User: The target is a calcium/calmodulin dependent protein kinase II from Hyphomicrobiales, possibly just one domain: MVANYAPDAVLLPTLSKKVRYTQKEREDYFRGFLKKKPVGHIDSRTIRTGCNEALDTGTYTFTFGDGSKAAARYTFTYGWNGKNWVITSHHSSAMPQ

The starting design is a 92-residue minibinder: QDSVRFVFRFRDASGGRQTIEMLLPAKPGDDAAAVARRILESPSLALLKQVLREDLRGSRARVTIDIEGPLSDSDYEELRRFFRRLIERARQ

A model of the two together, with the target as the first chain:
Amino acid sequence: MVANYAPDAVLLPTLSKKVRYTQKEREDYFRGFLKKKPVGHIDSRTIRTGCNEALDTGTYTFTFGDGSKAAARYTFTYGWNGKNWVITSHHSSAMPQ
Amino acid sequence: QDSVRFVFRFRDASGGRQTIEMLLPAKPGDDAAAVARRILESPSLALLKQVLREDLRGSRARVTIDIEGPLSDSDYEELRRFFRRLIERARQ
Repeated sequence: MVANYAPDAVLLPTLSKKVRYTQKEREDYFRGFLKKKPVGHIDSRTIRTGCNEALDTGTYTFTFGDGSKAAARYTFTYGWNGKNWVITSHHSSAMPQ
Repeated sequence: QDSVRFVFRFRDASGGRQTIEMLLPAKPGDDAAAVARRILESPSLALLKQVLREDLRGSRARVTIDIEGPLSDSDYEELRRFFRRLIERARQ
């Protein structure tokens, strides 16, 4: 299922000092990321959900088109907009060595 | 205790460990029907269904269901049966 970001969602991508606050900024980031042809796998995940809010936190590994891999820790937060769960924030941090 | 907690654990088709915790209001004196009504009215059910469909489609992975809260054992068994049906539908 393709995740929908809220219009004001906050994206904190790995290894970038720039926080993305707008749809255009998020799209610009993902355009660059997708050029690497990433395939993601959730290694571990904990989801906690309550009234109209949820979080999804864990670890994932991306395998890129050139065969390289990147492991990271992540947290997504979600809000319920009356019809769909939408991402309100996304933090991704490179796995320390 | 003013809540009931449902914890679903399984491995997805790719071998990743999955834990889903769903927390809903519940009080002493509530029965399975009252809690089921809250589940059916909750946006949390939509999220649970989405994750289960994504991660269990075509899978035979065992899903454990742990329940903690202020309900009787028979109420918990009734709620567990409700969720087992939902899980089996998600595999299809």

Where do they meet?

Expert: The binder's second strand pairs with the target strand running from His41 to Thr49. The binder's second helix lies alongside, reaching the target's Ile47, Thr49, Trp80 and Trp85. These structures and binding effects are plausible, but all are computed, not measured. Each variant mutates the template, the best binder so far, initially the starting design.

User: What does Q50A do?

Expert: Predicted affinity falls sharply. Gln50, in the binder's second helix, rests against the target's Met1, while the alanine variant has no reliable placement. Shortening the side chain may cost that contact.

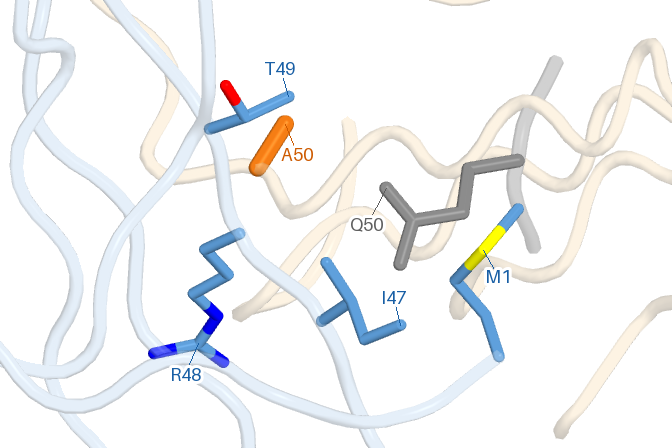
Q50A overlaid on the template's pose near target Met1 and Ile47, with the old side chain gray, the new orange and target residues blue. Here and below, any dashes link polar atoms that lie close in one sampled model; the text goes by what most predictions agree on, which may be fewer bonds.

User: And S14L, G15Y, M22R and A46N together?

Expert: The modelled interaction gets much weaker, leaving no trustworthy arrangement. In the template, loop residue Ser14 touches target His41 and strand residue Met22 touches target Thr49; Gly15 and Ala46 have no regular partners. No single mutation can be blamed.

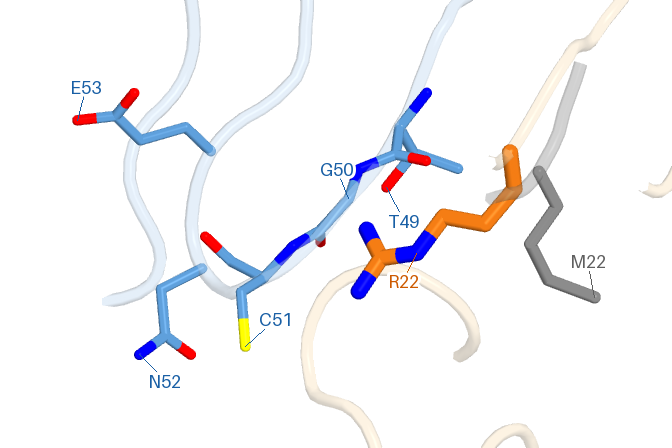
M22R overlaid on the template's pose near target Thr49, Gly50 and Cys51.

User: What about E21Q, M22L, P43V and L47I?

Expert: Computed binding goes far down, and the docking becomes uncertain. Neutral glutamine cannot keep Glu21's salt bridge to target Arg48. The other mutations reshape side chains that meet the target's Thr49 and tryptophans, so several causes are possible.

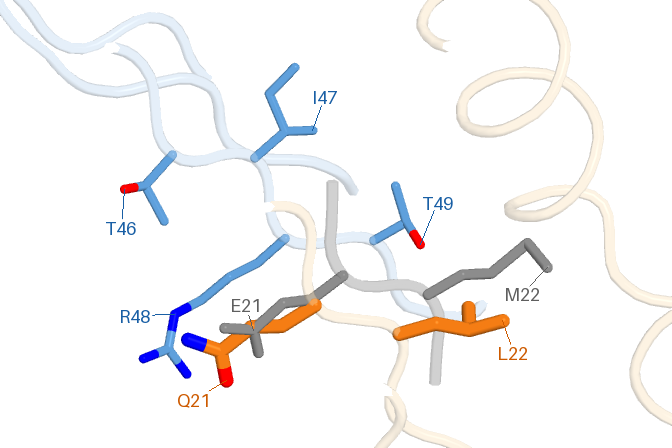
E21Q and M22L beside target Thr46, Ile47, Arg48 and Thr49.

User: How do R17Y, P43S, A46D and V51Y fare?

Expert: Predicted affinity falls steeply, with no dependable complex. The template's Arg17 pairs with the target backbone, Pro43 sits against target Trp80 and Trp85, and Val51 meets target Ile47. Serine may offer the rings too little nonpolar surface, or tyrosine may crowd Ile47.

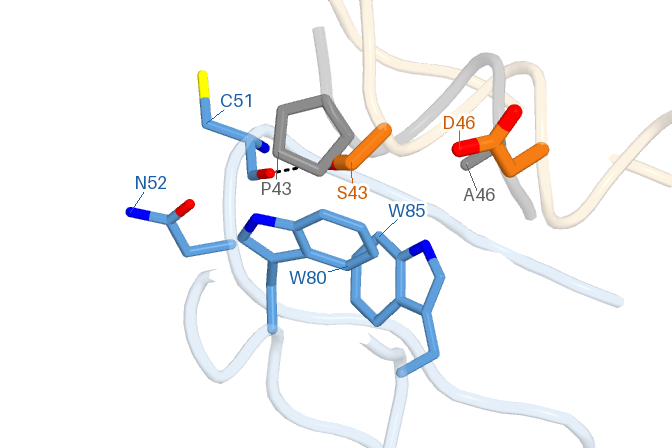
P43S and A46D near target Cys51, Trp80 and Trp85.

User: What happens with T19I, A46R and Q50A?

Expert: The modelled interaction gets far weaker. Strand residue Thr19 lies against target Thr46, but the variant's contacts cannot be read reliably. Q50A is damaging alone, so this says little about its companions.

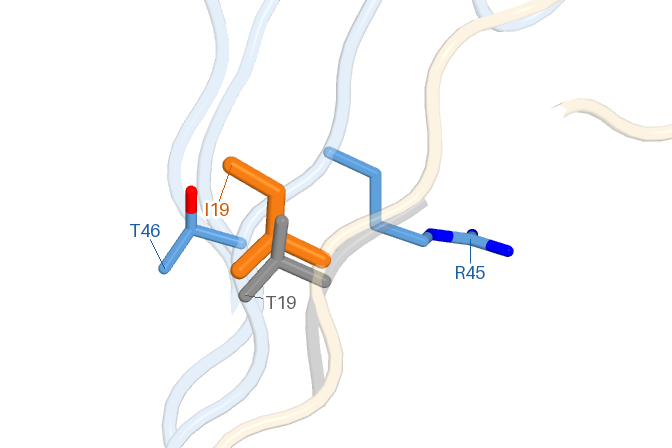
T19I beside target Arg45 and Thr46.

User: And Q18D alone?

Expert: Computed binding goes down sharply, without a settled position on the target. Gln18, on the pairing strand, lies along target Arg45 and hydrogen bonds to it. Aspartate's charge looks complementary, but it is shorter and generally suits strands poorly, which may matter more.

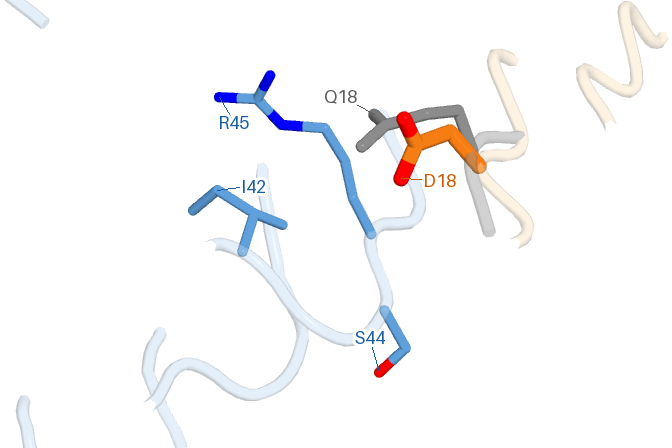
Q18D near target Ile42, Ser44 and Arg45.

User: What does P43M do?

Expert: Predicted affinity falls a long way, and no convincing complex emerges. Pro43 starts the second helix, nestling against target Trp80 and Trp85 while its backbone hydrogen bonds to Trp85. Methionine is also nonpolar, so proline's compact, rigid shape probably matters.

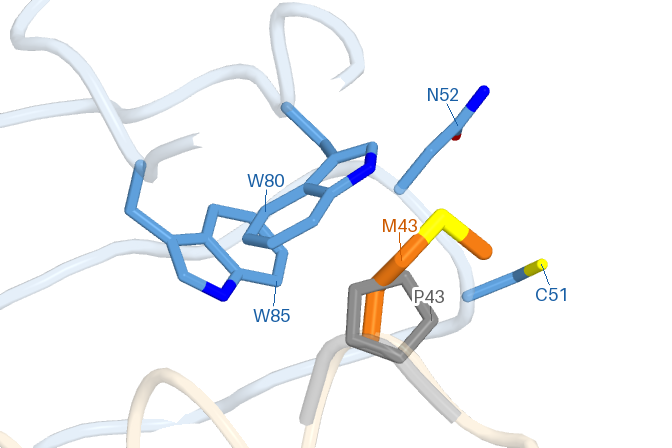
P43M near target Cys51, Trp80 and Trp85.

User: What about S14R, T19I and E78S?

Expert: The modelled interaction gets stronger, and this becomes the template. Arg14 keeps the contact with target His41 and adds a hydrogen bond to it. Ile19, branched and strand-friendly like threonine, retains the contact with target Thr46 and the backbone bonds to Arg45 and Ile47. Ser78, in the third helix, stays off the interface. Meanwhile, binder Arg17 loses its backbone pairing with target Asp43, and binder Glu54 stops resting against target Met1. The new hydrogen bond may help, but no mutation is isolated.

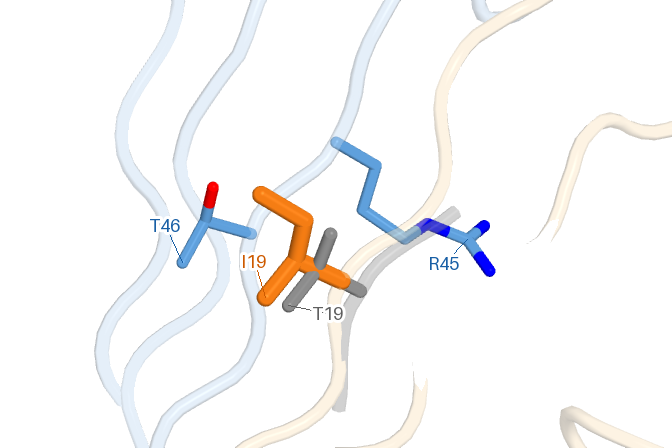
T19I next to target Arg45 and Thr46.

User: How do R17L, E21L and M22N fare?

Expert: Computed binding goes far down, with the placement left unresolved. All three lie on the pairing strand. Leucine cannot reproduce Glu21's salt bridge with target Arg48, and asparagine offers target Thr49 less nonpolar surface than methionine; either might contribute.

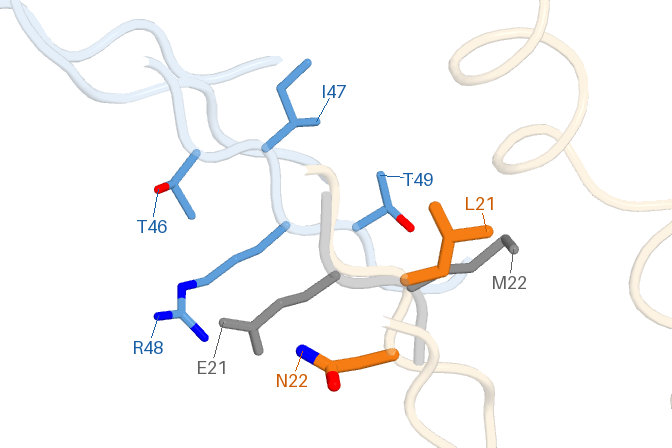
E21L and M22N beside target Thr46, Ile47, Arg48 and Thr49.

User: And R17Q, L23A, S42D and S44N?

Expert: Predicted affinity falls heavily, and the binder finds no clear seat. The template's Arg17 and Leu23 pair with the target backbone, Ser42 grazes target Cys51, and Ser44 hydrogen bonds to target Thr49 and Gly50. Larger residues may not fit that corner, though the effects are inseparable.

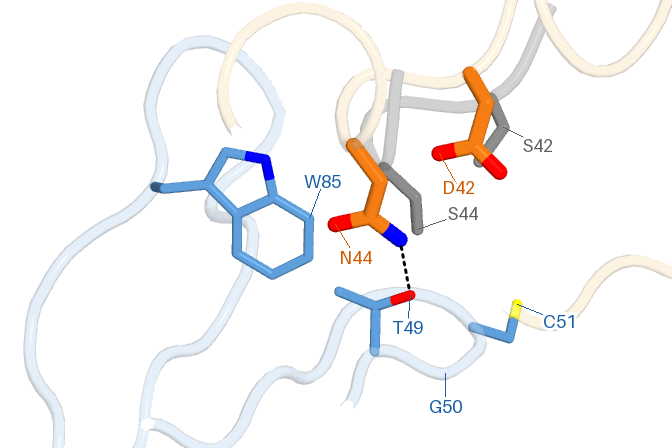
S44N and S42D near target Thr49, Gly50, Cys51 and Trp85.

User: What happens with I19L, L47Q and D55N?

Expert: The modelled interaction gets weaker. Leu19 keeps isoleucine's contacts. In the helix, Gln47 still meets target Trp85 and adds a hydrogen bond to target Thr49, but neutral Asn55 only brushes target Arg45, where Asp55 forms a salt bridge. That loss, or a polar group beside the tryptophan, may outweigh the new bond.

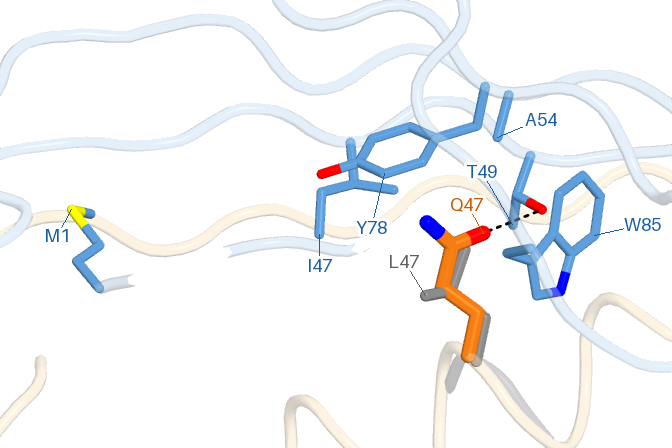
L47Q near target Ile47, Thr49 and Trp85.

User: What does A46R do alone?

Expert: Predicted affinity rises, making this the template. Ala46, in the second helix, has no lasting target contact. Arginine reaches out to lie against target Trp80 and hydrogen bond to the target's Asn84 and Lys83 backbone, while binder Leu47 gains contact with target Thr49. A long side chain with a hydrogen-bonding tip appears to suit an aromatic ring bordered by a polar loop. This also points to Q50A as the problem in the earlier variant containing A46R.

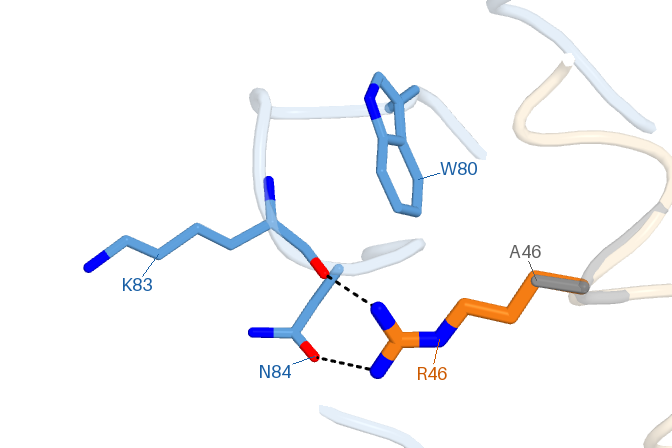
A46R beside target Trp80, Lys83 and Asn84.

User: What about R17E, I19F, E21A and P25S?

Expert: Computed binding goes down steeply, and the pose is too uncertain to interpret. These strand mutations reverse the charge at 17, add bulk beside target Thr46, remove the salt bridge to target Arg48 and replace a proline touching target Cys51. Their shares are unknown.

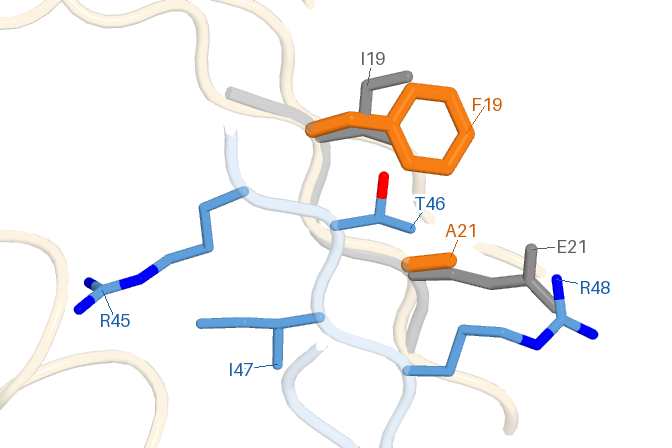
I19F and E21A near target Arg45, Thr46, Ile47 and Arg48.

User: And S3Y?

Expert: The modelled interaction gets weaker. Neither serine nor tyrosine, on the binder's first strand, holds any contact with the target, so contacts do not explain this.

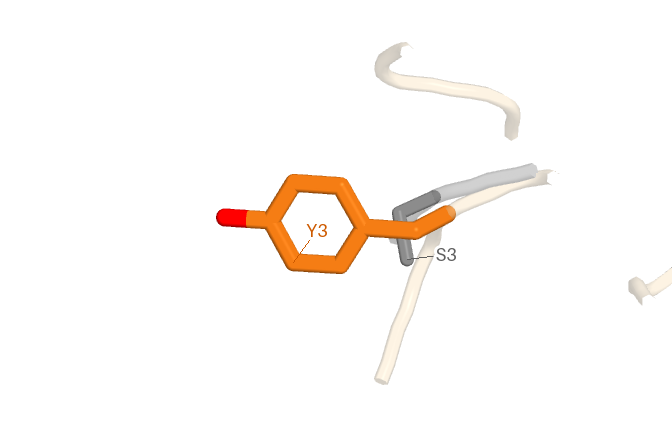
S3Y, with no target residue close enough to draw.

User: How does I19D fare?

Expert: Predicted affinity falls sharply. Asp19 keeps the backbone bonds to target Arg45 and Ile47 and still touches Thr46, although binder Pro43 loses contact with target Cys51. So little changes that the reason is uncertain: aspartate may destabilize the strand or be costly to shield from water.

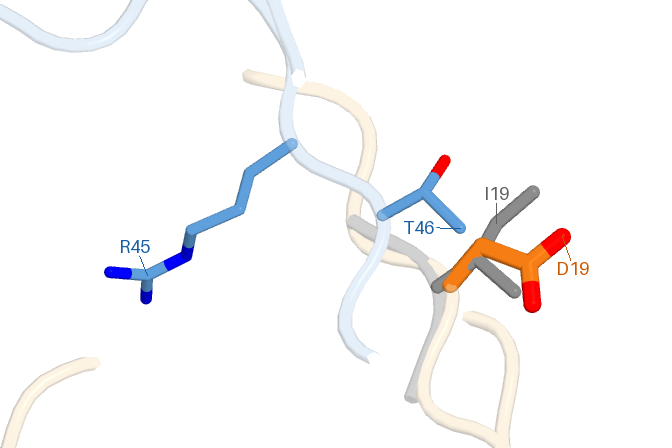
I19D beside target Arg45 and Thr46.

User: What does G16L do?

Expert: Computed binding goes far down, with no credible docking. Gly16, near the start of the pairing strand, only skims target Asp43. Leucine may need more room, or disfavor a backbone shape that glycine allows.

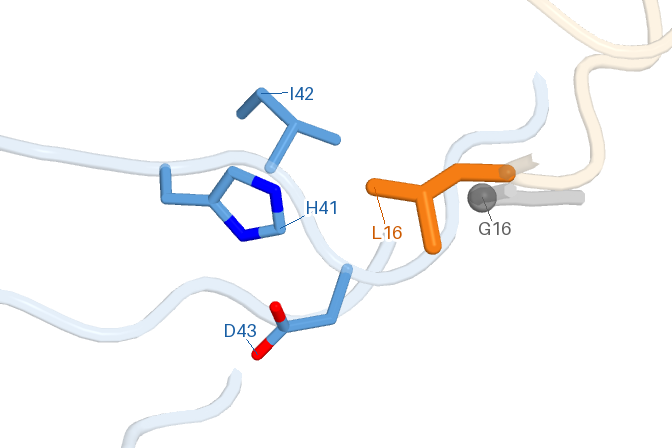
G16L near target His41, Ile42 and Asp43.

User: And Q50G?

Expert: The modelled interaction gets much weaker, and the placement becomes unreliable. Gln50 has no persistent target contact in this template, so contacts offer no explanation. Glycine can loosen a helix, but helix-friendly alanine also fares badly here, suggesting that the longer side chain itself matters.

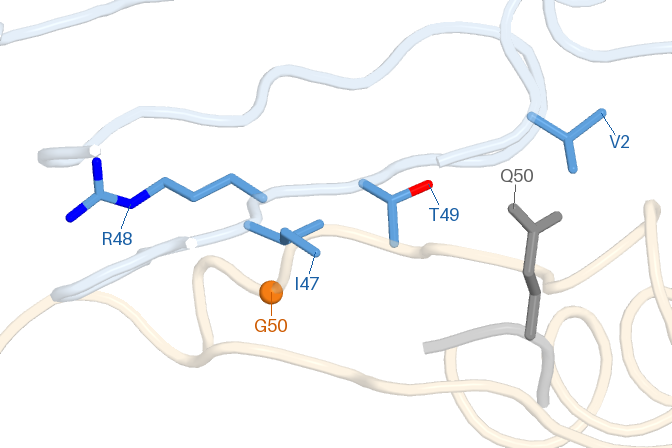
Q50G overlaid on the template's pose near target Val2, Ile47, Arg48 and Thr49.

User: What happens with D2R, Q18Y, L24A and T64R?

Expert: Computed binding goes up, and all four enter the template. Tyr18 gives up glutamine's hydrogen bond but spreads across target Arg45 and Ile42, a good match for a broad aromatic ring. Positions 2 and 64 remain off the interface, and Ala24 drops leucine's faint contact with target Cys51. Binder Arg17 regains its backbone pairing with target Asp43, while binder Leu23 and Leu47 lose contacts with target Thr49, and Pro43 with target Cys51. Tyrosine is a plausible contributor, but is not tested alone.

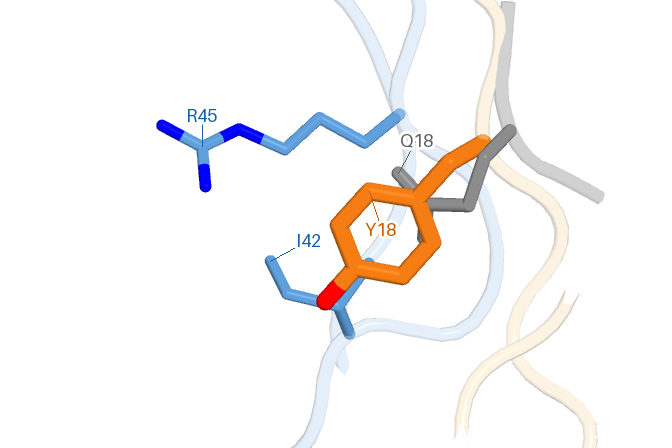
Q18Y beside target Ile42 and Arg45.

User: And L47T?

Expert: Predicted affinity falls markedly. Leu47, in the second helix, rests against target Trp85, whereas threonine touches target Ile47 instead. Binder Tyr18 also loses contact with target Ile42. The shorter, more polar side chain probably leaves the tryptophan poorly covered.

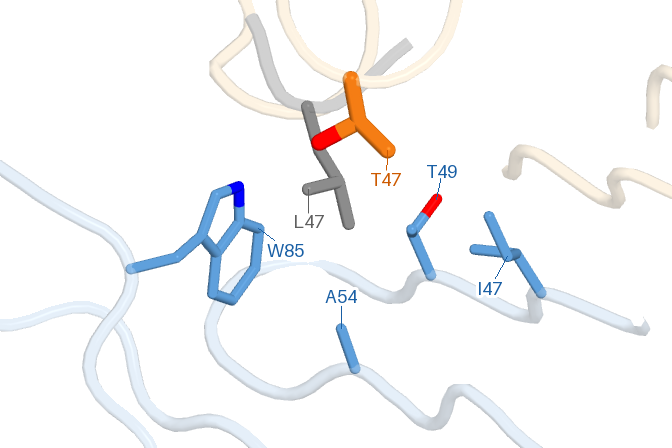
L47T near target Ile47, Thr49, Ala54 and Trp85.

User: Which design comes out best?

Expert: The one carrying D2R, S14R, Q18Y, T19I, L24A, A46R, T64R and E78S. Its interface is confidently modelled, and its predicted affinity is far above that of the starting design.

Its sequence is: QRSVRFVFRFRDARGGRYIIEMLAPAKPGDDAAAVARRILESPSLRLLKQVLREDLRGSRARVRIDIEGPLSDSDYESLRRFFRRLIERARQ

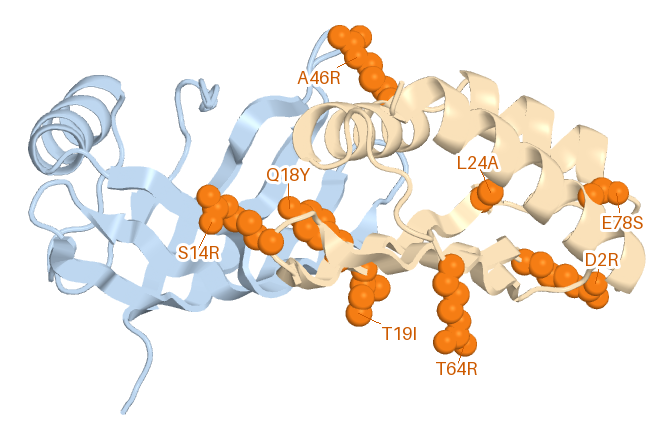
The final complex, with the target pale blue, the binder pale orange and side chains that differ from the start as orange spheres.

User: What does this target want from a binder?

Expert: The predictions favor a strand whose backbone, at binder positions 17, 19 and 21, pairs with the target from Asp43 to Thr49. Along it, they favor tyrosine at 18 over target Ile42 and Arg45, and isoleucines at 19 and 20 against target Thr46 and Ile47, with Arg14 reaching target His41. Binder Glu21 and Asp55 supply acidic partners for target Arg48 and Arg45. Most of these preferences come from combined mutations or retained contacts, so they are tentative.

Single mutations give firmer evidence in the helix. There, the predictions favor compact Pro43 and nonpolar Leu47 at the target's tryptophans, and long Arg46 spanning target Trp80 and the Lys83–Asn84 loop. They disfavor aspartate at binder positions 18 or 19, leucine at 16, tyrosine at 3, methionine at 43, threonine at 47, and trimming Gln50 to alanine or glycine.